# Tuning a minibinder for a Halorubrum CGCGG family protein

The target is a putative rSAM target protein of the CGCGG family, from Halorubrum.

Target sequence: MSEIDTVVDSDATADHDATADHDDLPAFLTEEHAGSWSANLELDRYADDRESLVEHALLAVERTDPAHHVNLVTHPEHGNPEPYLGERLRERFPEATAEVVDQCGCGGYVYRVEP

Starting binder sequence: GKEYYINKGLTFYYAYFKLGNIEYNINIFIRKNYALVEVYISDGKEYKFKIESKDKKIIAERVKEILRKIFEEEGVEEEDAEEFIEKVKEIIEN

Modelled complex:
Amino acid sequence: MSEIDTVVDSDATADHDATADHDDLPAFLTEEHAGSWSANLELDRYADDRESLVEHALLAVERTDPAHHVNLVTHPEHGNPEPYLGERLRERFPEATAEVVDQCGCGGYVYRVEP
Amino acid sequence: GKEYYINKGLTFYYAYFKLGNIEYNINIFIRKNYALVEVYISDGKEYKFKIESKDKKIIAERVKEILRKIFEEEGVEEEDAEEFIEKVKEIIEN
Repeated sequence: MSEIDTVVDSDATADHDATADHDDLPAFLTEEHAGSWSANLELDRYADDRESLVEHALLAVERTDPAHHVNLVTHPEHGNPEPYLGERLRERFPEATAEVVDQCGCGGYVYRVEP
Repeated sequence: GKEYYINKGLTFYYAYFKLGNIEYNINIFIRKNYALVEVYISDGKEYKFKIESKDKKIIAERVKEILRKIFEEEGVEEEDAEEFIEKVKEIIEN
């Protein structure tokens, strides 16, 4: 339900139709991000798979230039991401900072990471 | 070259627009009574706006106006940006 209308312009489909490294990577992890961006961790696949959410969150941070940030928009099913993501982020990216900057009325959290 | 795509989430929209070597990362966060628009350009510029409305049609029109102004200030020709701006508006209001 959460990704019903991912729309791509027909004449500029961005030329990415397959994952580069993994068969199961979502599109947002295979796209170019030249500036600060948001990772869609609200996809239905994450609702009952927090391990995959964490794995993909770490990949999103890894693919973020230190001069920029990524907003990890985490699935509301798992609540506040700090308890389940914070230690993993600090362990893997010791110079990064992370904070919850917003929770929408629909239940999603925005966990902003500055690598 | 020119390319774009738009990604719709549960609580936000992410739109990507590239023209030549400049990339625009547009983040639109939907909240209960307002929307936040954050635009990051690959040259380091940032724009941030708050739209005081919960009506998606109003939010969509305001985003369209915001994007037109940003692209004008950045020297992007209207002809190059209009299709993208209209698709962003359509996705938000529908």

Nothing here is measured: all structures and outcomes are computational predictions.

## Trial 1: Y to N at position 14, N to S at position 27

The starting design, our first template, has no reliable pose from which to read contacts. Do smaller polar residues in place of its Y14 and N27 help?

The variant ranks about level, so the template stays. Binder N14 and S27 hydrogen-bond to target N40 and S38 respectively, but these bonds bring no clear gain.

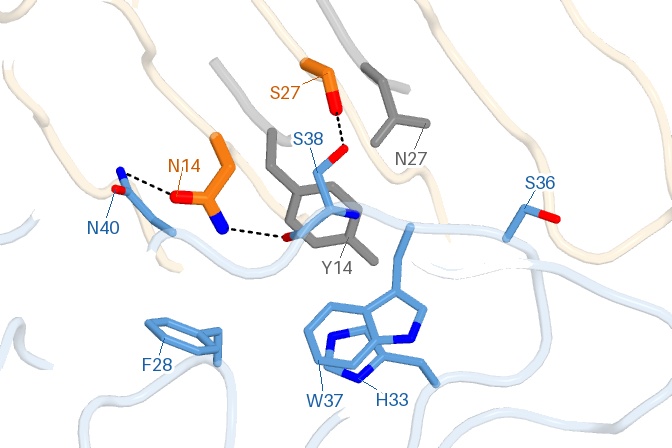
Y to N at position 14 and N to S at position 27 near target S38 and N40, with old side chains gray, new ones orange and target residues blue. The close-ups each come from a single predicted structure, whose polar contacts are dashed; the text counts only contacts that most of the models share.

## Trial 2: N to K at position 7, K to M at position 8

Binder N7 and K8, on the first strand, have no dependable contacts yet. What if the lysine shifts back one place and methionine follows it?

This pair scores below the template and is dropped. The pose is still uncertain, so contacts cannot explain why.

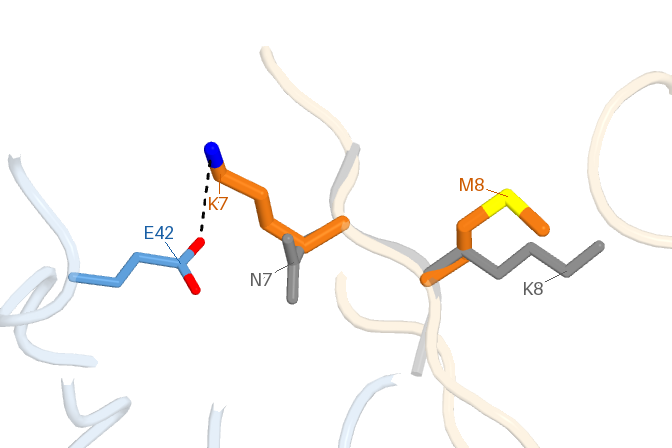
N to K at position 7 and K to M at position 8 near target E42, with the old binder overlaid on the new pose.

## Trial 3: I to E at position 6, Y to Q at position 14

Binder I6 and Y14, on the first and second strands, likewise lack known partners. How do glutamate and glutamine fare there?

The swaps are predicted to stabilize the complex, and both enter the template. Binder Q14 hydrogen-bonds to the backbone of target S38, while binder E6 finds no consistent partner. The bond may help align the second strand, though neither swap is tested alone.

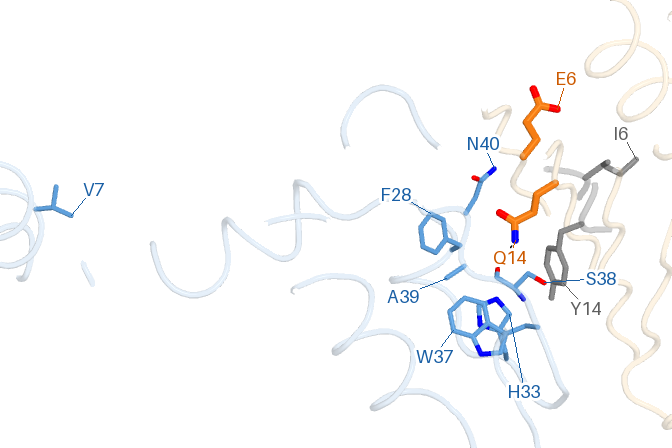
Y to Q at position 14 and I to E at position 6, with target V7, W37 and S38.

## Trial 4: Y to L at position 5, F to Y at position 12

Binder Y5 lies against target A27, F28 and E31 and hydrogen-bonds to H33. Binder F12 rests on target S38, N40 and V73, its backbone bonding to N40 and E42. Can one lose its ring while the other gains a hydroxyl?

The combination is predicted to weaken binding, and the template stands. No clear pose emerges. Leucine may cover too little surface at position 5, or the hydroxyl may sit poorly near the nonpolar target V73.

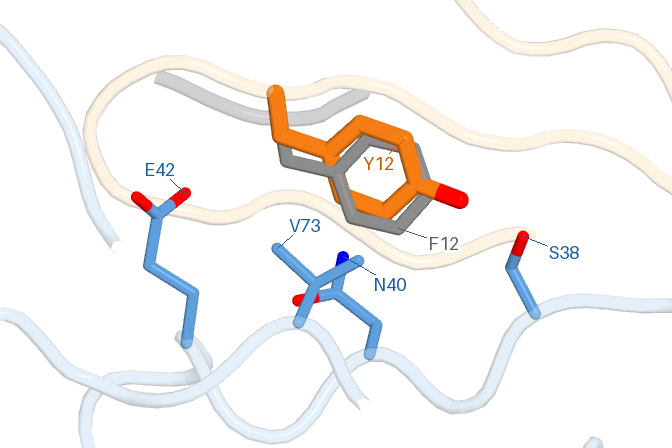
F to Y at position 12 near target N40 and V73, with the variant overlaid on the earlier pose.

## Trial 5: T to S at position 11, F to L at position 12

In the binder's loop, T11 hydrogen-bonds to target E42 and touches C106 and G107. What happens when it shrinks along with binder F12, which covers target S38, N40 and V73?

The variant ranks higher and becomes the template. Binder S11 keeps the bonds to target E42 and now touches C104. Binder L12 retains the backbone bonds and the packing with target N40 and V73, while binder E23 stops leaning on target H33. Smaller side chains may let this turn sit more comfortably.

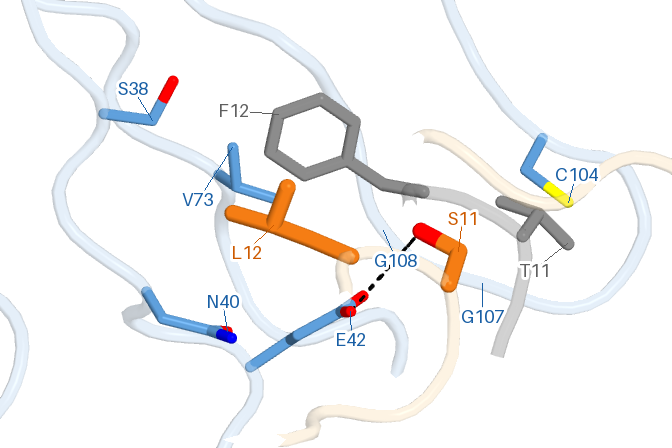
F to L at position 12 and T to S at position 11, with target N40, E42, V73 and C104.

## Trial 6: S to R at position 11, E to H at position 46

Binder S11 engages target E42 and C104, whereas binder E46 only grazes target H69. Do arginine and histidine suit these places?

They are predicted to be severely damaging and are discarded. The binder has no trustworthy placement. Arginine could in principle pair with target E42, but may be too bulky here; losing the acid at position 46 could also matter.

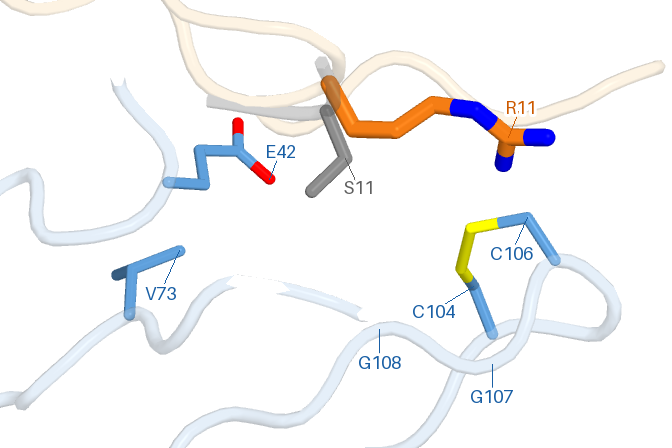
S to R at position 11, with target E42, C104 and C106.

## Trial 7: E to P at positions 23 and 79

Binder E23, on the third strand, hydrogen-bonds to the backbone of target A34. Binder E79, in the second helix, has no lasting target contact. What does proline do at both?

The design scores far below the template, which stays, and its pose becomes uncertain. Proline lacks a backbone NH and restricts the chain, so it may distort the strand, the helix or both.

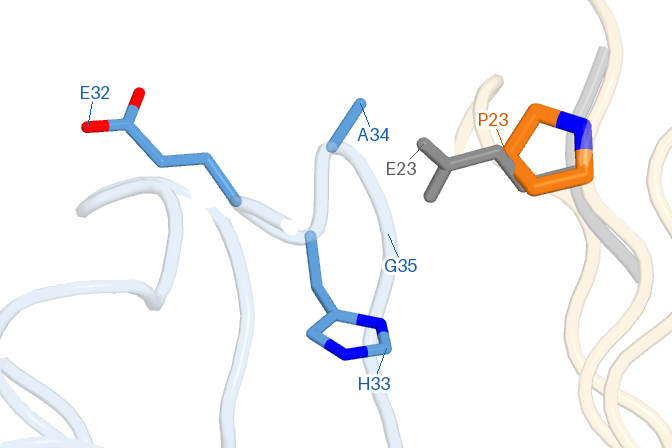
E to P at position 23 near target H33 and A34, with the variant overlaid on the earlier pose.

## Trial 8: E to L at position 46, E to R at position 79

Binder E46 merely brushes target H69, and binder E79 has no regular partner. Does replacing them with leucine and arginine matter?

The pair is predicted to destabilize the complex greatly and is not kept. No reliable pose remains, which the sparse original contacts do not explain. Both trials that replace E46 fare badly, but each includes another swap.

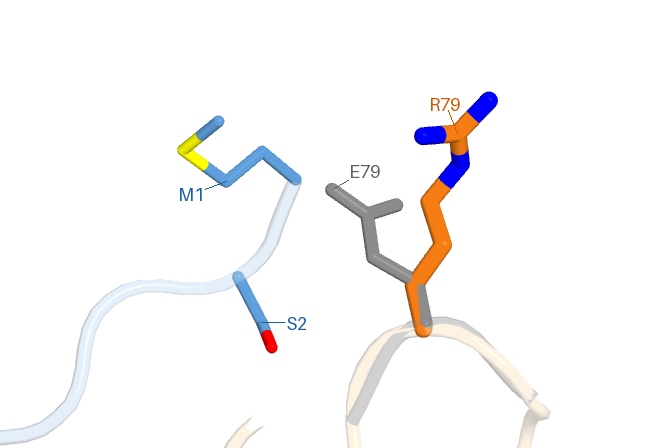
E to R at position 79 with target M1 and S2, the variant overlaid on the earlier pose.

## Trial 9: E to I at position 6, R to K at position 31

Binder E6 has no consistent contact, while binder R31 forms a salt bridge with target D102 and lies against C104. How does restoring isoleucine and exchanging arginine for lysine turn out?

The variant ranks far lower, leaving the template unchanged. Its pose is unresolved. Since lysine preserves the positive charge, position 6 is a plausible cause, but this trial cannot separate the two.

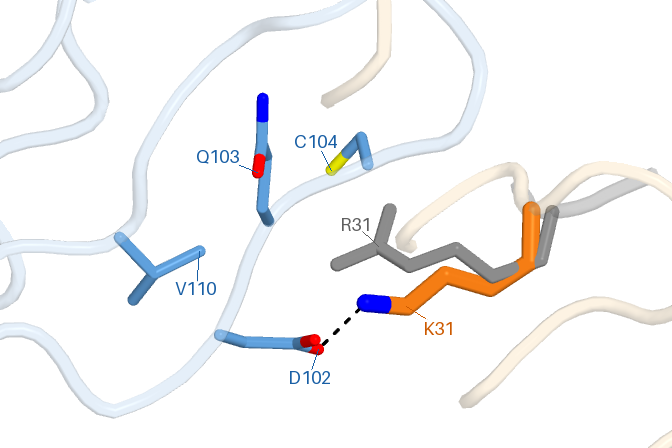
R to K at position 31, with target D102 and C104.

## Trial 10: Y to N at position 40, E to Y at position 83

On the fourth strand, binder Y40 contacts target S36 and H69, hydrogen-bonding to the latter. Binder E83, in the second helix, has no settled partner. What if the strand loses a tyrosine and the helix gains one?

Binding is predicted to weaken, so neither swap stays. Binder N40 touches only target S36, and binder Y83 gains no stable contact. Asparagine is probably too short to replace the ring against target H69.

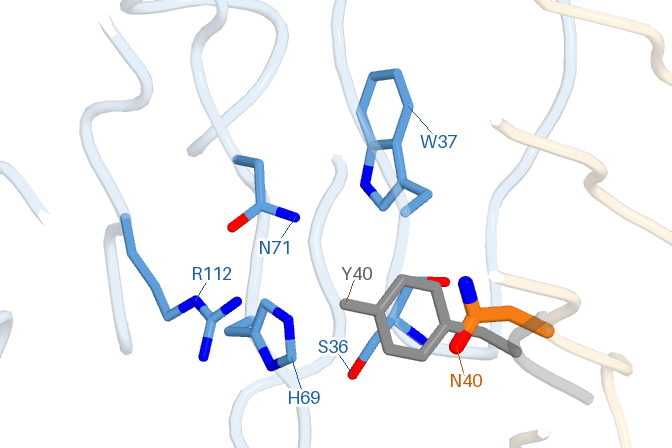
Y to N at position 40, with target S36, W37 and H69.

## Trial 11: R to K at position 31, E to I at position 79

Binder R31 still meets target D102 and C104. How does lysine fare there when the accompanying swap puts isoleucine in place of the unengaged binder E79?

The pair is predicted to be tolerated, ranking about even, and the template stays. Binder K31 keeps both contacts, and I79 makes no lasting one. Binder F29 gains target V73, while binder S11 loses target C104. Either positive side chain apparently serves, which points toward position 6 as the problem in trial 9.

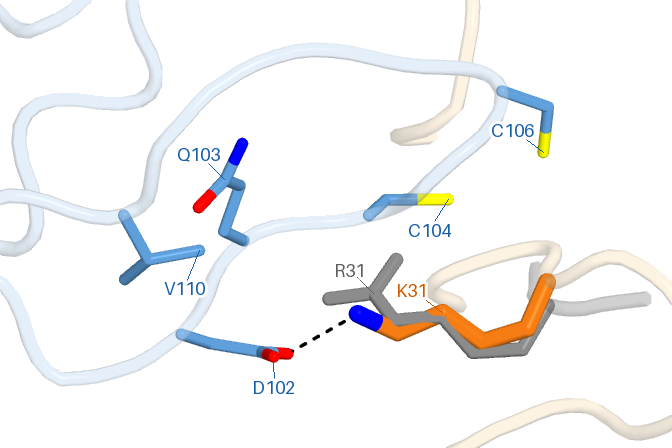
R to K at position 31, with target D102, C104 and V110.

## Trial 12: L to I at position 10, R to T at position 31

Binder loop residue L10 nestles against target E42, H75 and P76, with a backbone bond to E42. Can isoleucine stand in while threonine replaces binder R31, the partner of target D102?

This design scores far below the template and is set aside. It has no dependable pose. Threonine cannot form the salt bridge, and isoleucine's branch near the backbone may strain the loop.

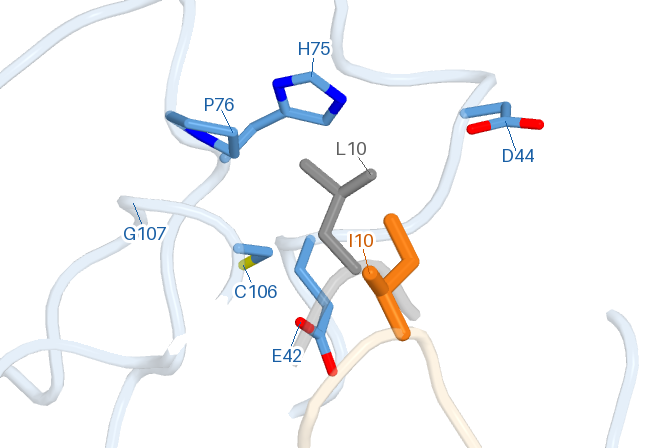
L to I at position 10, with target E42, H75 and P76.

## Trial 13: L to Y at positions 12 and 36

Binder L12 sits against target N40 and V73, and binder L36 skims target D102. What comes of tyrosine at both?

The swaps are predicted to be highly damaging, and the template keeps its leucines. The pose is again uncertain. As in trial 4, a large ring with a polar tip may fit position 12 poorly, though neither trial isolates it.

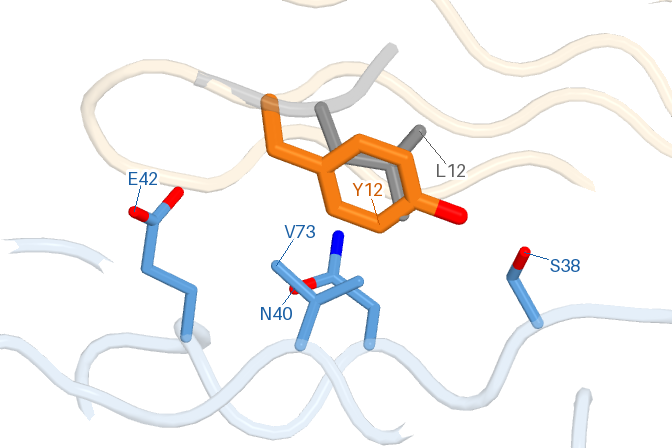
L to Y at position 12, with target S38, N40 and V73.

## Trial 14: E to T at position 3, N to D at position 25

Binder E3 just reaches target E31. Binder N25 rests on target W37 and hydrogen-bonds to the backbone of S36. What follows from removing an acid on the first strand and adding one on the third?

The pair is predicted to strengthen binding greatly, and both join the template. Binder T3 lies against target E31. Binder D25 keeps target W37 and now bonds to the backbone of S38, while binder Y5 loses its bond to target H33. Less repulsion from target E31, a charged acceptor for the target backbone, or both could explain the gain.

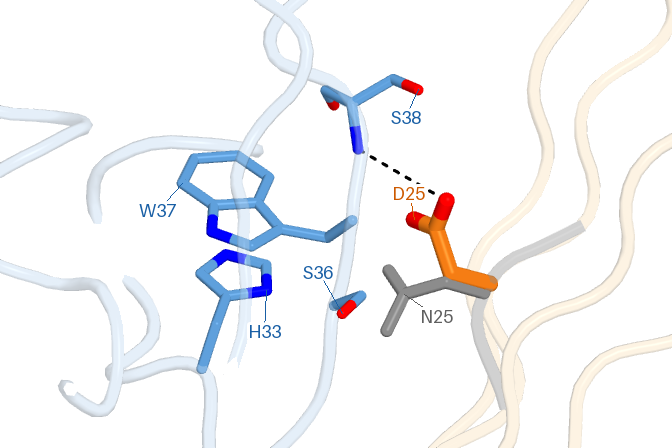
N to D at position 25, with target S36, W37 and S38.

## Trial 15: E to L at position 23, K to R at position 87

Binder E23 now lies along target H33 and A34, bonding to the A34 backbone. Binder K87 lightly touches target I4 and T6. How do leucine and arginine compare?

They rank lower and are dropped. Binder L23 only grazes target E31 and E32, and binder R87 has no persistent contact. Binder Y16 gains target F28 and binder K18 pairs with target E31, but binder T3, Y5 and N7 each lose an interaction. Leucine's side chain cannot hydrogen-bond, which may let this target loop shift.

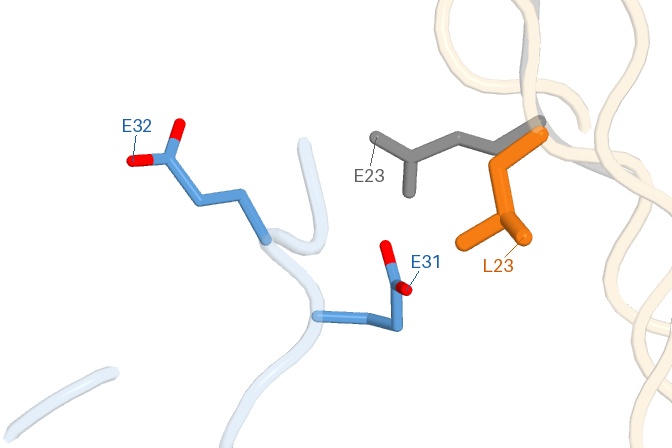
E to L at position 23 near target E31 and E32, with the old binder overlaid on the new pose.

## Trial 16: E to D at position 6, R to D at position 31

The backbone of binder E6 now pairs with target V7 and D9, while binder R31 bridges to target D102. Does aspartate work in both places?

A large destabilization of the complex is predicted, so the template holds. No credible pose is found. An acid facing target D102 probably turns attraction into repulsion, although the shorter side chain at position 6 may contribute.

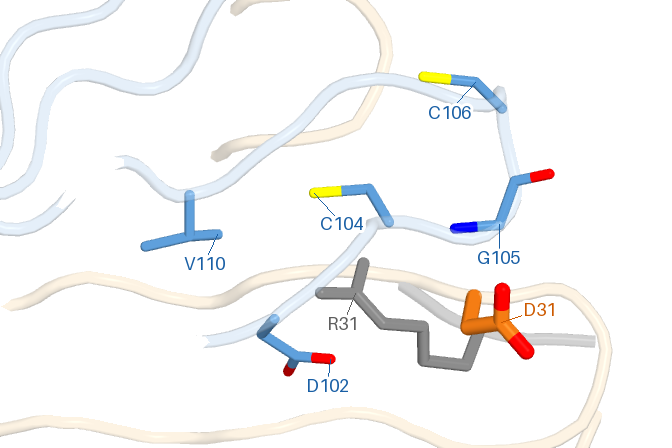
R to D at position 31, with target D102 and C104.

## Trial 17: N to D at position 7, E to L at position 23

Binder N7 touches target D9, N40 and L43 and hydrogen-bonds to N40. What if it becomes aspartate while leucine replaces binder E23 beside target H33 and A34?

The variant scores far below the template and is not kept. Binder D7 bonds to the backbone of target A27 and F28 and still contacts N40 and L43, while binder L23 meets target E31. Binder Q14 and Y16 gain packing, but T3, Y5 and D25 lose some. The losses partly echo trial 15, and repulsion from target D9 may add to them.

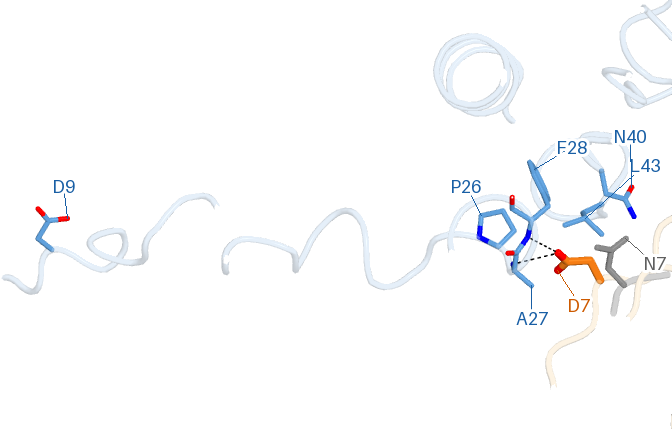
N to D at position 7, with target D9, A27, F28 and N40.

## What this target wants from a binder

The best design is the template from trial 14, which carries the swaps of trials 3, 5 and 14 and ranks far higher than the start, with a confidently predicted interface.

Final binder sequence: GKTYYENKGLSLYQAYFKLGNIEYDINIFIRKNYALVEVYISDGKEYKFKIESKDKKIIAERVKEILRKIFEEEGVEEEDAEEFIEKVKEIIEN

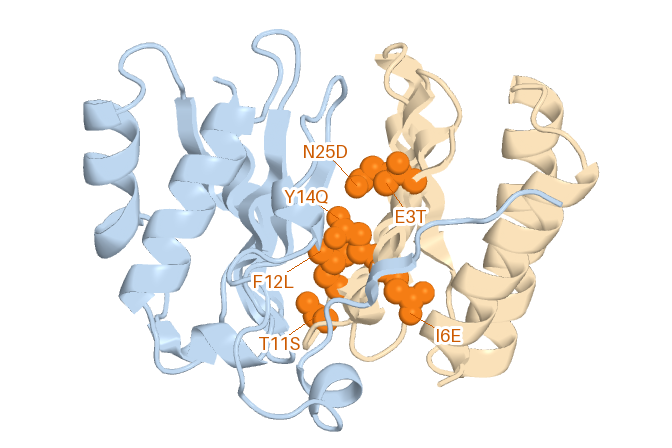
The final complex, with the target pale blue, the binder pale orange and side chains that differ from the start as orange spheres.

The predictions favor an interface built on backbone pairing: binder positions 4 and 6 with target D5, V7 and D9, and binder positions 10 to 12 with target N40 and E42. Around that turn they favor leucine at 10, a small hydroxyl-bearing residue at 11 and leucine at 12. Binder tyrosines supply broad packing, Y5 against target A27, F28 and H33, and Y40 against target W37 and H69.

They also favor polar side chains that reach the target's backbone, with binder Q14 and D25 bonding to target S38 and binder E23 to target A34. Neutral polar residues at binder positions 3 and 7 suit the nearby target acids E31 and D9, while position 31 appears to need arginine or lysine for target D102. Glutamate looks preferable at 6 and 46, for reasons the contacts leave unclear.

The predictions discourage bulk at 11, tyrosine at 12, leucine or proline at 23, acids at 7 or 31, and loss of the rings at 5 or 40. Because every trial pairs two swaps, each of these preferences remains an inference.